# Fitting a minibinder to a helix and loop of an archaeal nucleotidyl transferase domain

A site that mixes exposed hydrocarbon with charged groups asks two things of a binder: to cover the nonpolar side chains closely, and to leave the polar groups either hydrated or paired with a partner. Such was the problem on this archaeal polymerase nucleotidyl transferase domain-containing protein, where a helix and a neighbouring loop presented a tryptophan and several aliphatic residues among acidic and basic side chains.

Target sequence: MRVLDEWVERAKMIEGWRGWSRKIADAAADVLGDDVEVYVFGSAPRGEAIAASDVDILIVKENVPSEKSNRTEIKLEIERKAGLPKTHPFEIHIVDREEAVTYINHIRESLIRVR

The starting design was a 67-residue minibinder that faced the site with four β-strands.

Starting sequence: MEIIFASVGNLAAVVVRDDDGEKRLFARMDENGKVTRAVIFDDKGEEIASFPAGPLTLEEVVELLLQ

Co-folded model of the target and the binder:
Amino acid sequence: MRVLDEWVERAKMIEGWRGWSRKIADAAADVLGDDVEVYVFGSAPRGEAIAASDVDILIVKENVPSEKSNRTEIKLEIERKAGLPKTHPFEIHIVDREEAVTYINHIRESLIRVR
Amino acid sequence: MEIIFASVGNLAAVVVRDDDGEKRLFARMDENGKVTRAVIFDDKGEEIASFPAGPLTLEEVVELLLQ
């Protein structure tokens, strides 16, 4: 693989974050139920992303397993259903509503609602 | 010295490779080709420079890197 081939694929996903975030949101609803809320935040929606940036996705579900290993399994299933490759820029955070309040307070910026 | 470029939309990458090592620049540009954000890493992955939005084009940032 040429030195910039992974960069090109990552950059395409960052530039196409709106379409990818919708696929992630649809996958999240398939895995967790239609009552999930999905938001995007960080440098991508602000128009400030570079290829080294992550695209942060916040998935809010009222009754989320408390154990982190269970959340990791859910995240992996969402990634598979969304069609994400193994290497991708999306940082998926799965939280309950109480945790979502903490996230929003720490972010101190507008979130873009996808679902 | 080898210089490798790639771009996707407003995102660009430049790799500069010589006998002393490799530097990687990752940048975002506006519609006028001005760099709005850039970060430069050495071959160990350590950030060695960063640029917020400014008056420089990508070529001007690369020229600074080559100094």
């Amino acid at each position: 693989m040429r030195v910039l081939d992974e960069w090109v694929e990552r950059a395409k996903m960052i530039e196409g974050w709106r379409g990818w975030s919708r696929k992630i949101a649809d996958a999240a609803a398939d895995v967790l139920g239609d009552d999930v809320e999905v938001y995007v935040f960080g440098s991508a929606p602000r128009g400030e992303a570079i290829a080294a940036s992550d695209v942060d996705i916040l998935i809010v579900k009222e009754n989320v397993p408390s154990e982190k290993s269970n959340r990791t399994e859910i995240k992996l299933e969402i990634e598979r259903k969304a069609g994400l490759p193994k290497t991708h820029p999306f940082e998926i955070h799965i939280v309950d509503r109480e945790e979502a309040v903490t996230y929003i307070n720490h972010i101190r910026e507008s979130l873009i609602r996808v679902r | 010295m080898e210089i490798i470029f790639a771009s996707v939309g407003n995102l660009a990458a430049v790799v500069v490779r010589d006998d002393d090592g490799e530097k990687r620049l990752f940048a975002r540009m506006d519609e006028n080709g001005k760099v709005t954000r850039a970060v430069i890493f050495d071959d160990k992955g350590e950030e060695i420079a960063s640029f917020p939005a400014g008056p420089l084009t990508l070529e001007e940032v690369v020229e600074l890197l080559l100094q």

All structures and all changes in binding described here came from computation, not from experiment. Each variant carried one substitution and was compared with the reference, meaning the best design up to that point.

## 1. Arg24Met

Arg24Met, in strand 3, left predicted binding essentially unchanged. The arginine had only grazed target Val3, whereas methionine lay against both Val3 and Trp7. Binder Phe26 also picked up target Ile50 and Ala51, but binder Ala6, Val8 and Leu11 lost contact with Trp7. Gains and losses may have cancelled, and the starting design remained the reference.

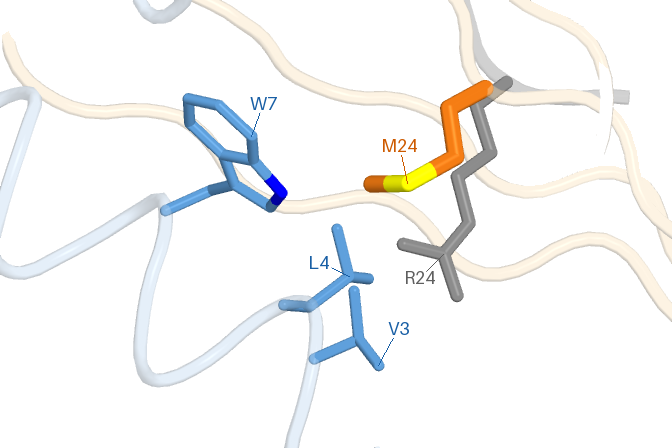
Arg24Met, with the old side chain in gray, the new one in orange, and target Val3, Leu4 and Trp7 in blue. Each close-up shows one of several predicted models, with close polar atoms joined by dashes; the discussion ignores those that don't recur across predictions.

## 2. Ala13Arg

With Ala13Arg, in strand 2, predicted binding was much weaker. The alanine methyl had rested against target Leu4 and Trp7, and the arginine variant could not be placed reliably on the target. A long, charged side chain probably found neither room nor a polar partner in that hydrophobic spot.

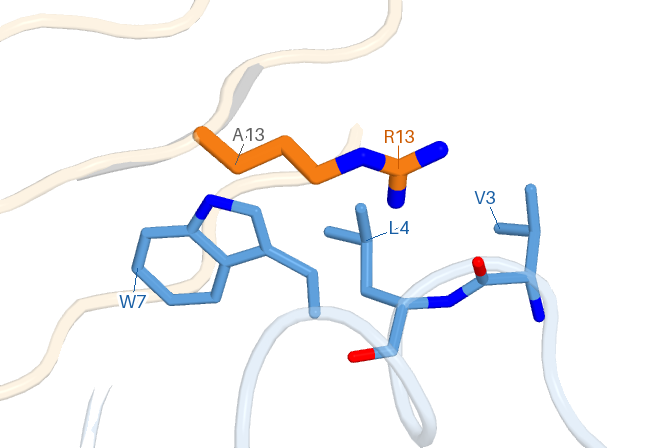
Ala13Arg, superimposed on the earlier design's pose, with target Val3, Leu4 and Trp7.

## 3. Val8Ile

Computed binding went down with Val8Ile, in the binder's first strand. Isoleucine touched the same target residues as valine had, namely Trp7, Val8, Ala11 and Lys12. The extra carbon thus reached nothing new, although the contacts did not explain why it carried a cost.

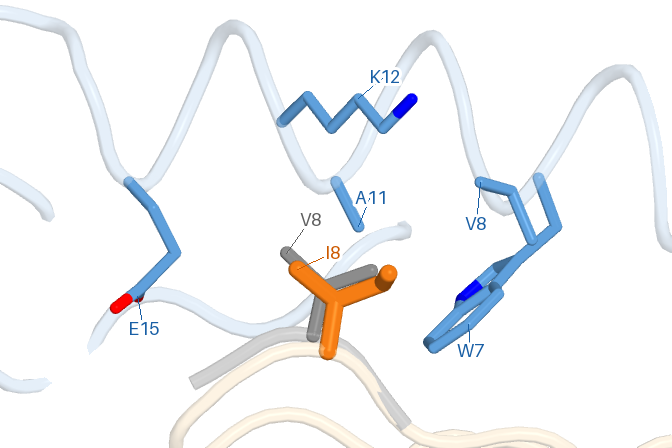
Binder Val8Ile beside target Trp7, Val8, Ala11, Lys12 and Glu15.

## 4. Arg37Glu

Arg37Glu, in strand 4, was predicted to be very harmful. Arginine had leaned on target Ile50, and with glutamate no dependable binding geometry emerged. The charge reversal would have brought a carboxylate near target Glu48, so repulsion was a plausible cause.

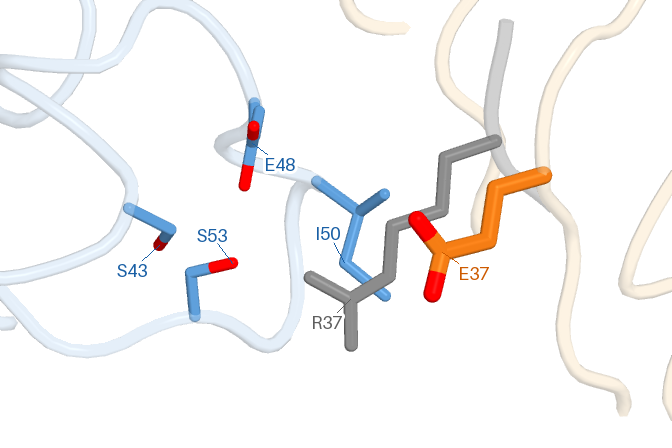
Arg37Glu with target Ser43, Glu48, Ile50 and Ser53.

## 5. Arg37Asn

At the same position, Arg37Asn was predicted to be harmless, though no improvement. Asparagine kept the contact with target Ile50 and made a hydrogen bond to the Glu48 backbone, while binder Arg28 lost its bond to the backbone of target Gly47. A positive charge was apparently dispensable here, since a neutral amide did about as well. The reference kept its arginine.

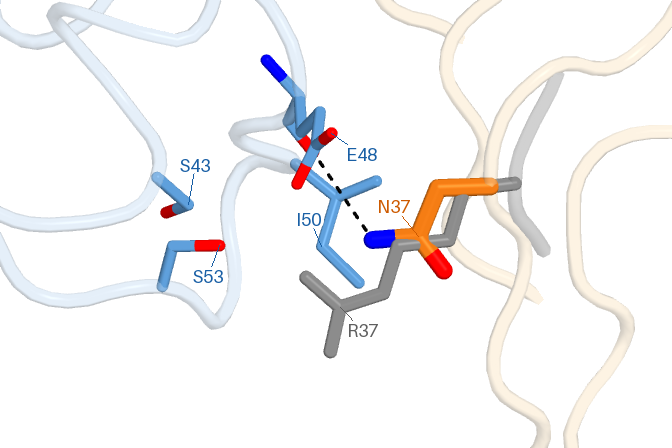
Arg37Asn with target Ser43, Glu48, Ile50 and Ser53.

## 6. Val8His

Computed binding held steady with Val8His, which was not adopted. Histidine stayed on target Ala11 and Lys12 but exchanged target Trp7 and Val8 for Glu15, a more polar neighbour that could suit an imidazole ring. Elsewhere, binder Phe26 gained target Ile50 and Ala52, while binder Ala6, Leu11 and Ala13 came away from Trp7. The interface seemed to have shifted without net benefit.

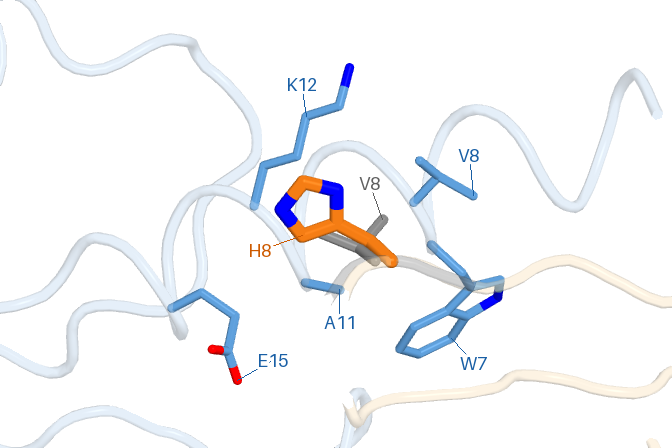
Binder Val8His beside target Trp7, Val8, Ala11, Lys12 and Glu15.

## 7. Val8Met

Val8Met reduced predicted binding. Where valine had sat against the target helix, the methionine variant gave no trustworthy arrangement from which to read contacts. Taken with isoleucine, this suggested that larger aliphatic side chains fitted poorly here, but size alone could not be the reason, because histidine had been tolerated.

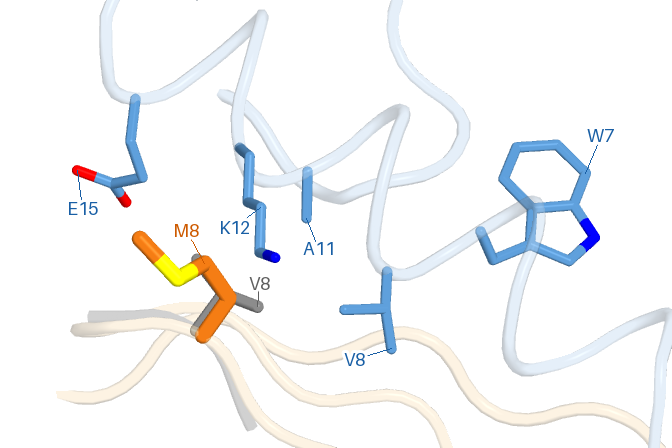
Binder Val8Met with target Trp7, Val8, Ala11, Lys12 and Glu15.

## 8. Ala13Val

With Ala13Val, predicted binding was much stronger, and this variant became the reference. Valine met the same target residues as alanine, Leu4 and Trp7, but brought more hydrocarbon and a β-branched shape well suited to a strand. Binder Phe26 now reached target Ile50, Ala51 and Ala52, while binder Ala6, Val8 and Leu11 lost Trp7.

Similar rearrangements had accompanied Arg24Met and Val8His without benefit. The likelier source of the gain was therefore the valine itself, filling the space against Leu4 and Trp7 more completely than a methyl group could.

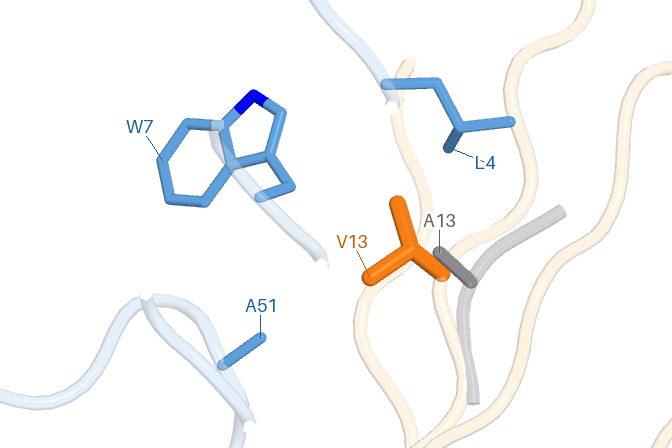
Ala13Val with target Leu4, Trp7 and Ala51.

## 9. Phe26Ala

Phe26Ala, in strand 3 of the new reference, weakened predicted binding. The phenyl ring had spanned from Trp7 on the target helix to Ile50, Ala51 and Ala52 in the loop, and alanine retained only Trp7 and Ile50. Binder Phe41 gained a contact with Trp7, but this apparently did not make up for the missing ring.

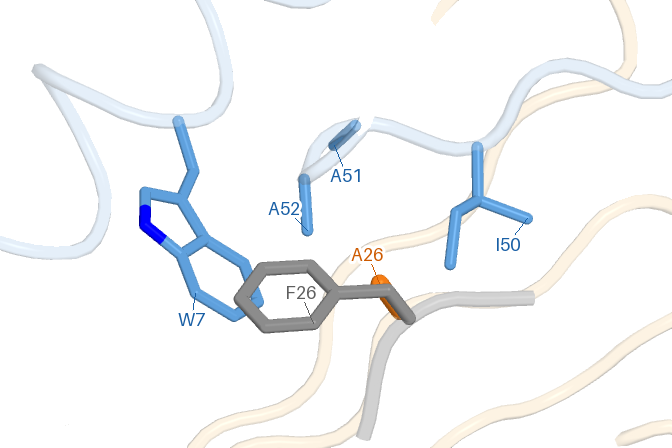
Phe26Ala with target Trp7, Ile50, Ala51 and Ala52.

## 10. Ala6Tyr

Computed binding fell sharply with Ala6Tyr, in strand 1. Alanine had been tucked against target Leu4, whereas tyrosine met target Val8 instead, and binder Ile4 lost a contact with target Met1. The ring was probably too large for the alanine's place and disturbed the way this strand lay along the helix.

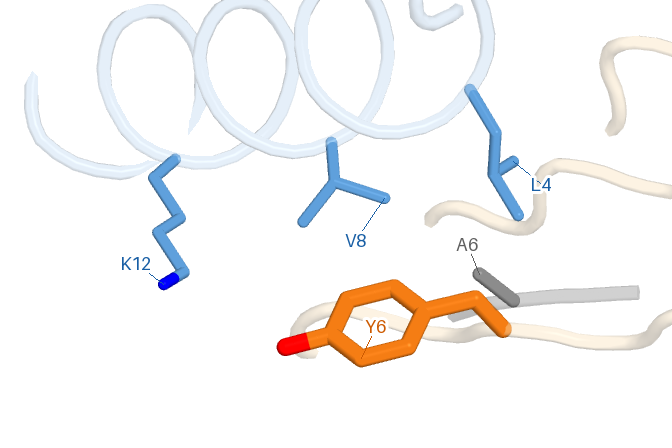
Ala6Tyr with target Leu4, Val8 and Lys12.

## 11. Arg28Gly

Predicted binding was greatly reduced by Arg28Gly, in strand 3. The arginine had formed a salt bridge with target Glu15, hydrogen-bonded to the backbone of Gly47 and Ala49, and lain along Gly47 and Glu48. Glycine merely brushed target Ala49 and Ile50, and binder Arg37 lost the hydrogen bond that it made to the Glu48 backbone in the reference.

A guanidinium group can pair with a carboxylate and donate to carbonyls at once, here linking helix and loop. Losing that network was the likely cause, although glycine may also have loosened the strand.

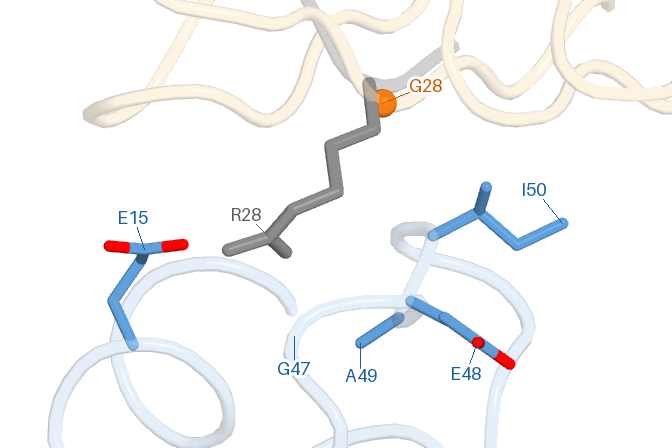
Arg28Gly with target Glu15, Gly47, Glu48, Ala49 and Ile50.

## 12. Arg37Pro

Arg37Pro was predicted to be harmful. Proline preserved the contact with target Ile50 but not the hydrogen bond to the Glu48 backbone. Unlike arginine and asparagine, it has no donor to offer, and its ring fits poorly in a regular strand. Either property could have accounted for the decline.

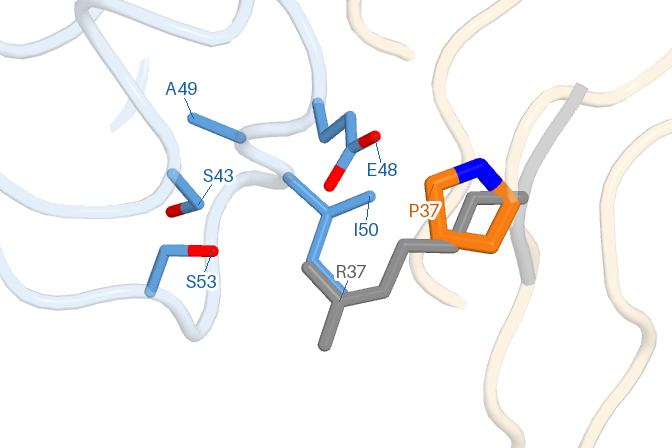
Arg37Pro with target Ser43, Glu48, Ala49, Ile50 and Ser53.

## 13. Ser7Ile

Computed binding went up with Ser7Ile, in strand 1, which joined Ala13Val in the reference. Neither serine nor isoleucine made a persistent contact with the target, so the interface offered no explanation. Isoleucine favours β structure and may have steadied the strand carrying binder Ala6 and Val8.

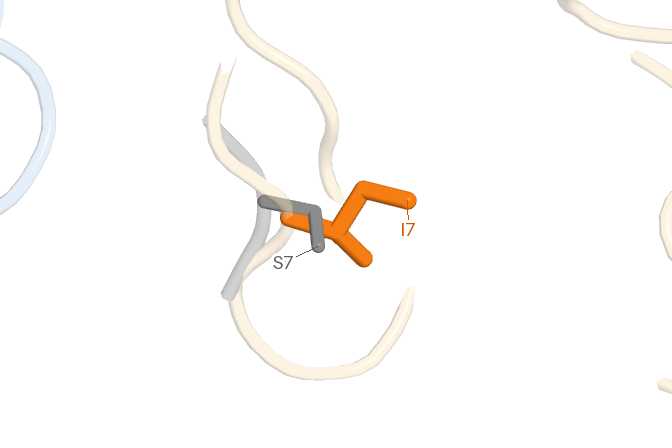
Ser7Ile, with no target residue near enough to be drawn.

## 14. Ile4Glu

Ile4Glu, also in strand 1, improved predicted binding and was carried forward. Isoleucine had made a hydrophobic contact with target Leu4, whereas glutamate formed a salt bridge with target Arg2. Leu4 stayed covered, and binder Val15 regained a contact with it that had been present in the starting design. With a basic residue close by, this edge of the site seemed to suit an acid better than a hydrocarbon.

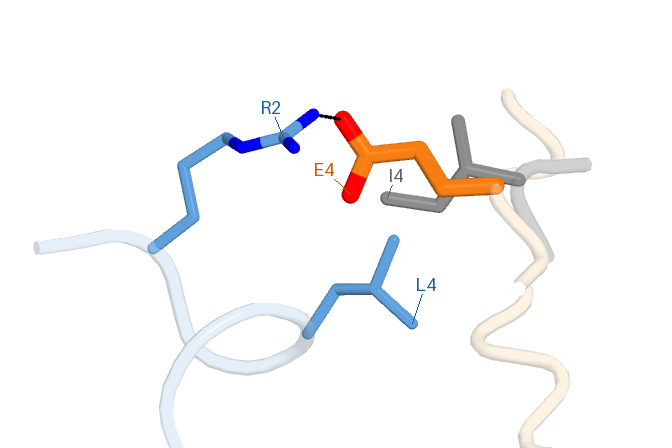
Ile4Glu with target Arg2 and Leu4.

## 15. Leu11Asp

Leu11Asp, in strand 2, made predicted binding far weaker. Leucine had sat among target Ala11, Ile14, Glu15 and Ile50, where helix met loop, and with aspartate the binder's placement became uncertain. The substitution probably imposed a double cost, removing nonpolar surface and putting a negative charge beside Glu15.

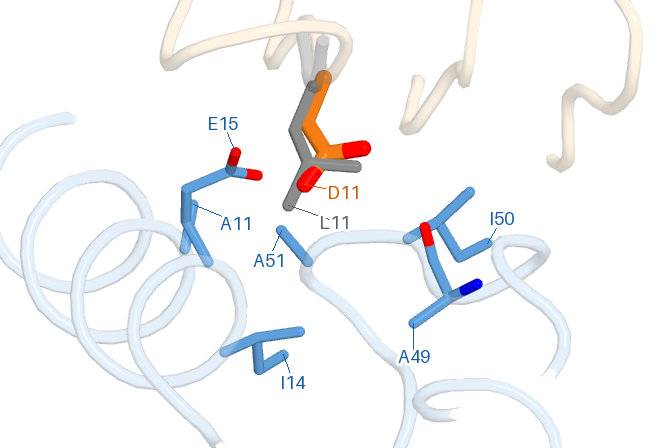
Leu11Asp with target Ala11, Ile14, Glu15, Ala49, Ile50 and Ala51.

## 16. Val62Ile

Predicted binding was about the same after Val62Ile, in the binder's helix, and the reference stood. Neither side chain engaged the target consistently, so a conservative exchange here presumably had little means of affecting the interface.

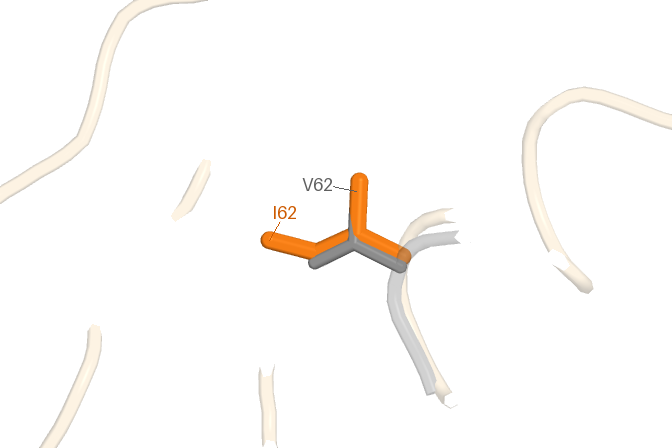
Val62Ile, with no target residue within drawing distance.

## 17. Glu22Gln

Glu22Gln, in strand 3, made no appreciable difference to computed binding and was not kept. Acid and amide alike only skimmed target Val3. Binder Val8 gained a contact with the target's own Val8, but neither that nor the removal of a peripheral charge appeared to matter much.

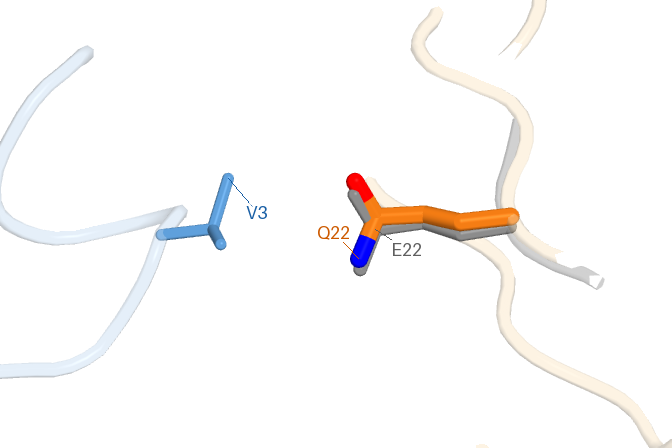
Glu22Gln beside target Val3.

## 18. Leu64Glu

Leu64Glu, in the binder's helix, was predicted to be neutral, so leucine was retained. Although the chemical change was large, neither residue had a lasting contact with the target. This tolerance concerned predicted binding only and did not establish how the binder's stability would fare.

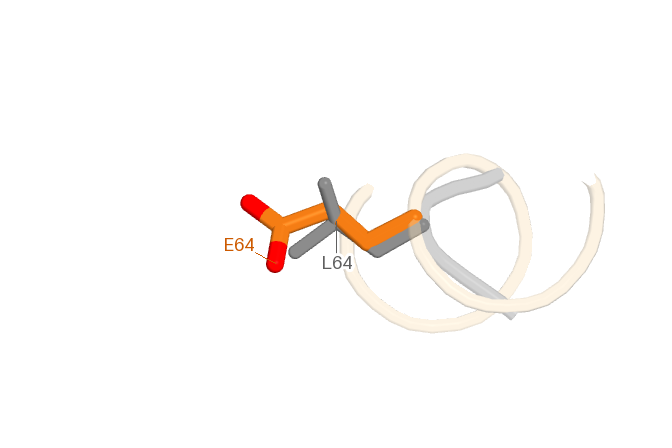
Leu64Glu, with no target residue close enough to appear.

## 19. Glu4Asp

Glu4Asp left computed binding roughly where it was, and glutamate stayed in the reference. The shorter aspartate lost the salt bridge to target Arg2 and made only glancing contact with Arg2 and Leu4. The earlier gain from Ile4Glu therefore probably did not depend on a well-formed ion pair. A negative charge near Arg2, or simply the removal of isoleucine, would fit both results.

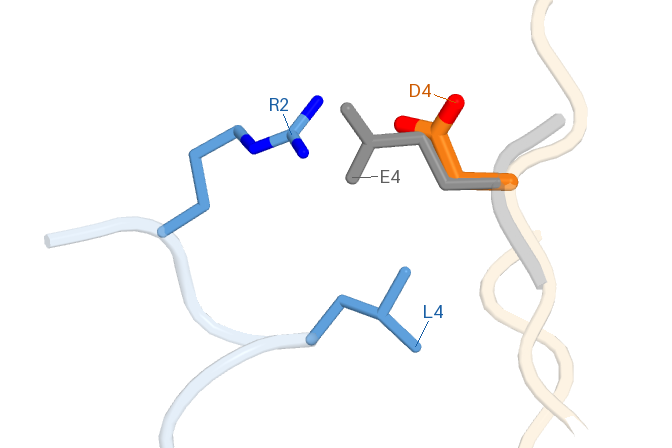
Glu4Asp with target Arg2 and Leu4.

## The final design

The best design combined Ile4Glu, Ser7Ile and Ala13Val. Its predicted binding was much stronger than that of the starting design, and its interface was modelled with confidence.

Final sequence: MEIEFAIVGNLAVVVVRDDDGEKRLFARMDENGKVTRAVIFDDKGEEIASFPAGPLTLEEVVELLLQ

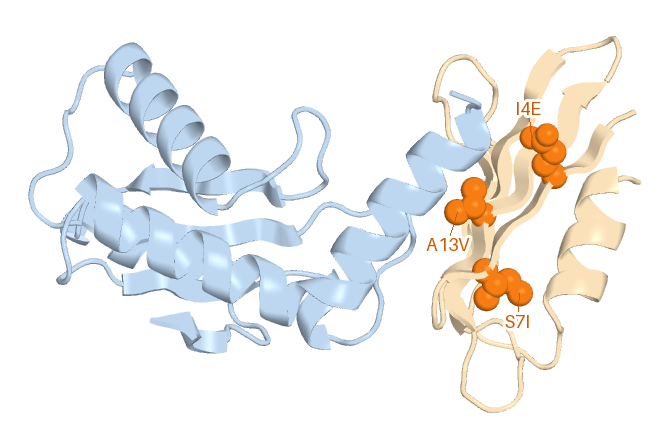
The whole final complex, with the target in pale blue, the binder in pale orange, and the side chains that differ from the start as orange spheres.

## What this target wanted from a binder

The predictions favoured a closely fitted hydrophobic centre. Binder position 13 did best with a compact, branched valine against target Leu4 and Trp7, while position 6 did far better with alanine than with tyrosine. Binder Leu11 and the aromatic Phe26 each bridged the target's helix and loop. Binder Val15, Val39 and Phe41 completed the nonpolar face, and the backbone of binder Asn10 hydrogen-bonded to target Glu15, but these positions were never varied.

Around that centre, the predictions favoured polar groups matched to their neighbours. Chief among them was binder Arg28, which tied target Glu15 to the loop backbone. Position 37 accepted a hydrogen-bond donor, either arginine or asparagine, and position 4 suited either acid near target Arg2. Position 8 accommodated valine or histidine, and isoleucine was preferred to serine at position 7 despite making no steady contact. The substitutions tried at binder positions 22, 24, 62 and 64 made little difference.

The changes to avoid, as far as these predictions went, were charges in the hydrophobic centre at binder positions 11 and 13, a bulky ring at 6, larger aliphatic side chains at 8, glutamate or proline at 37, and cutting back the side chain of Phe26 or Arg28.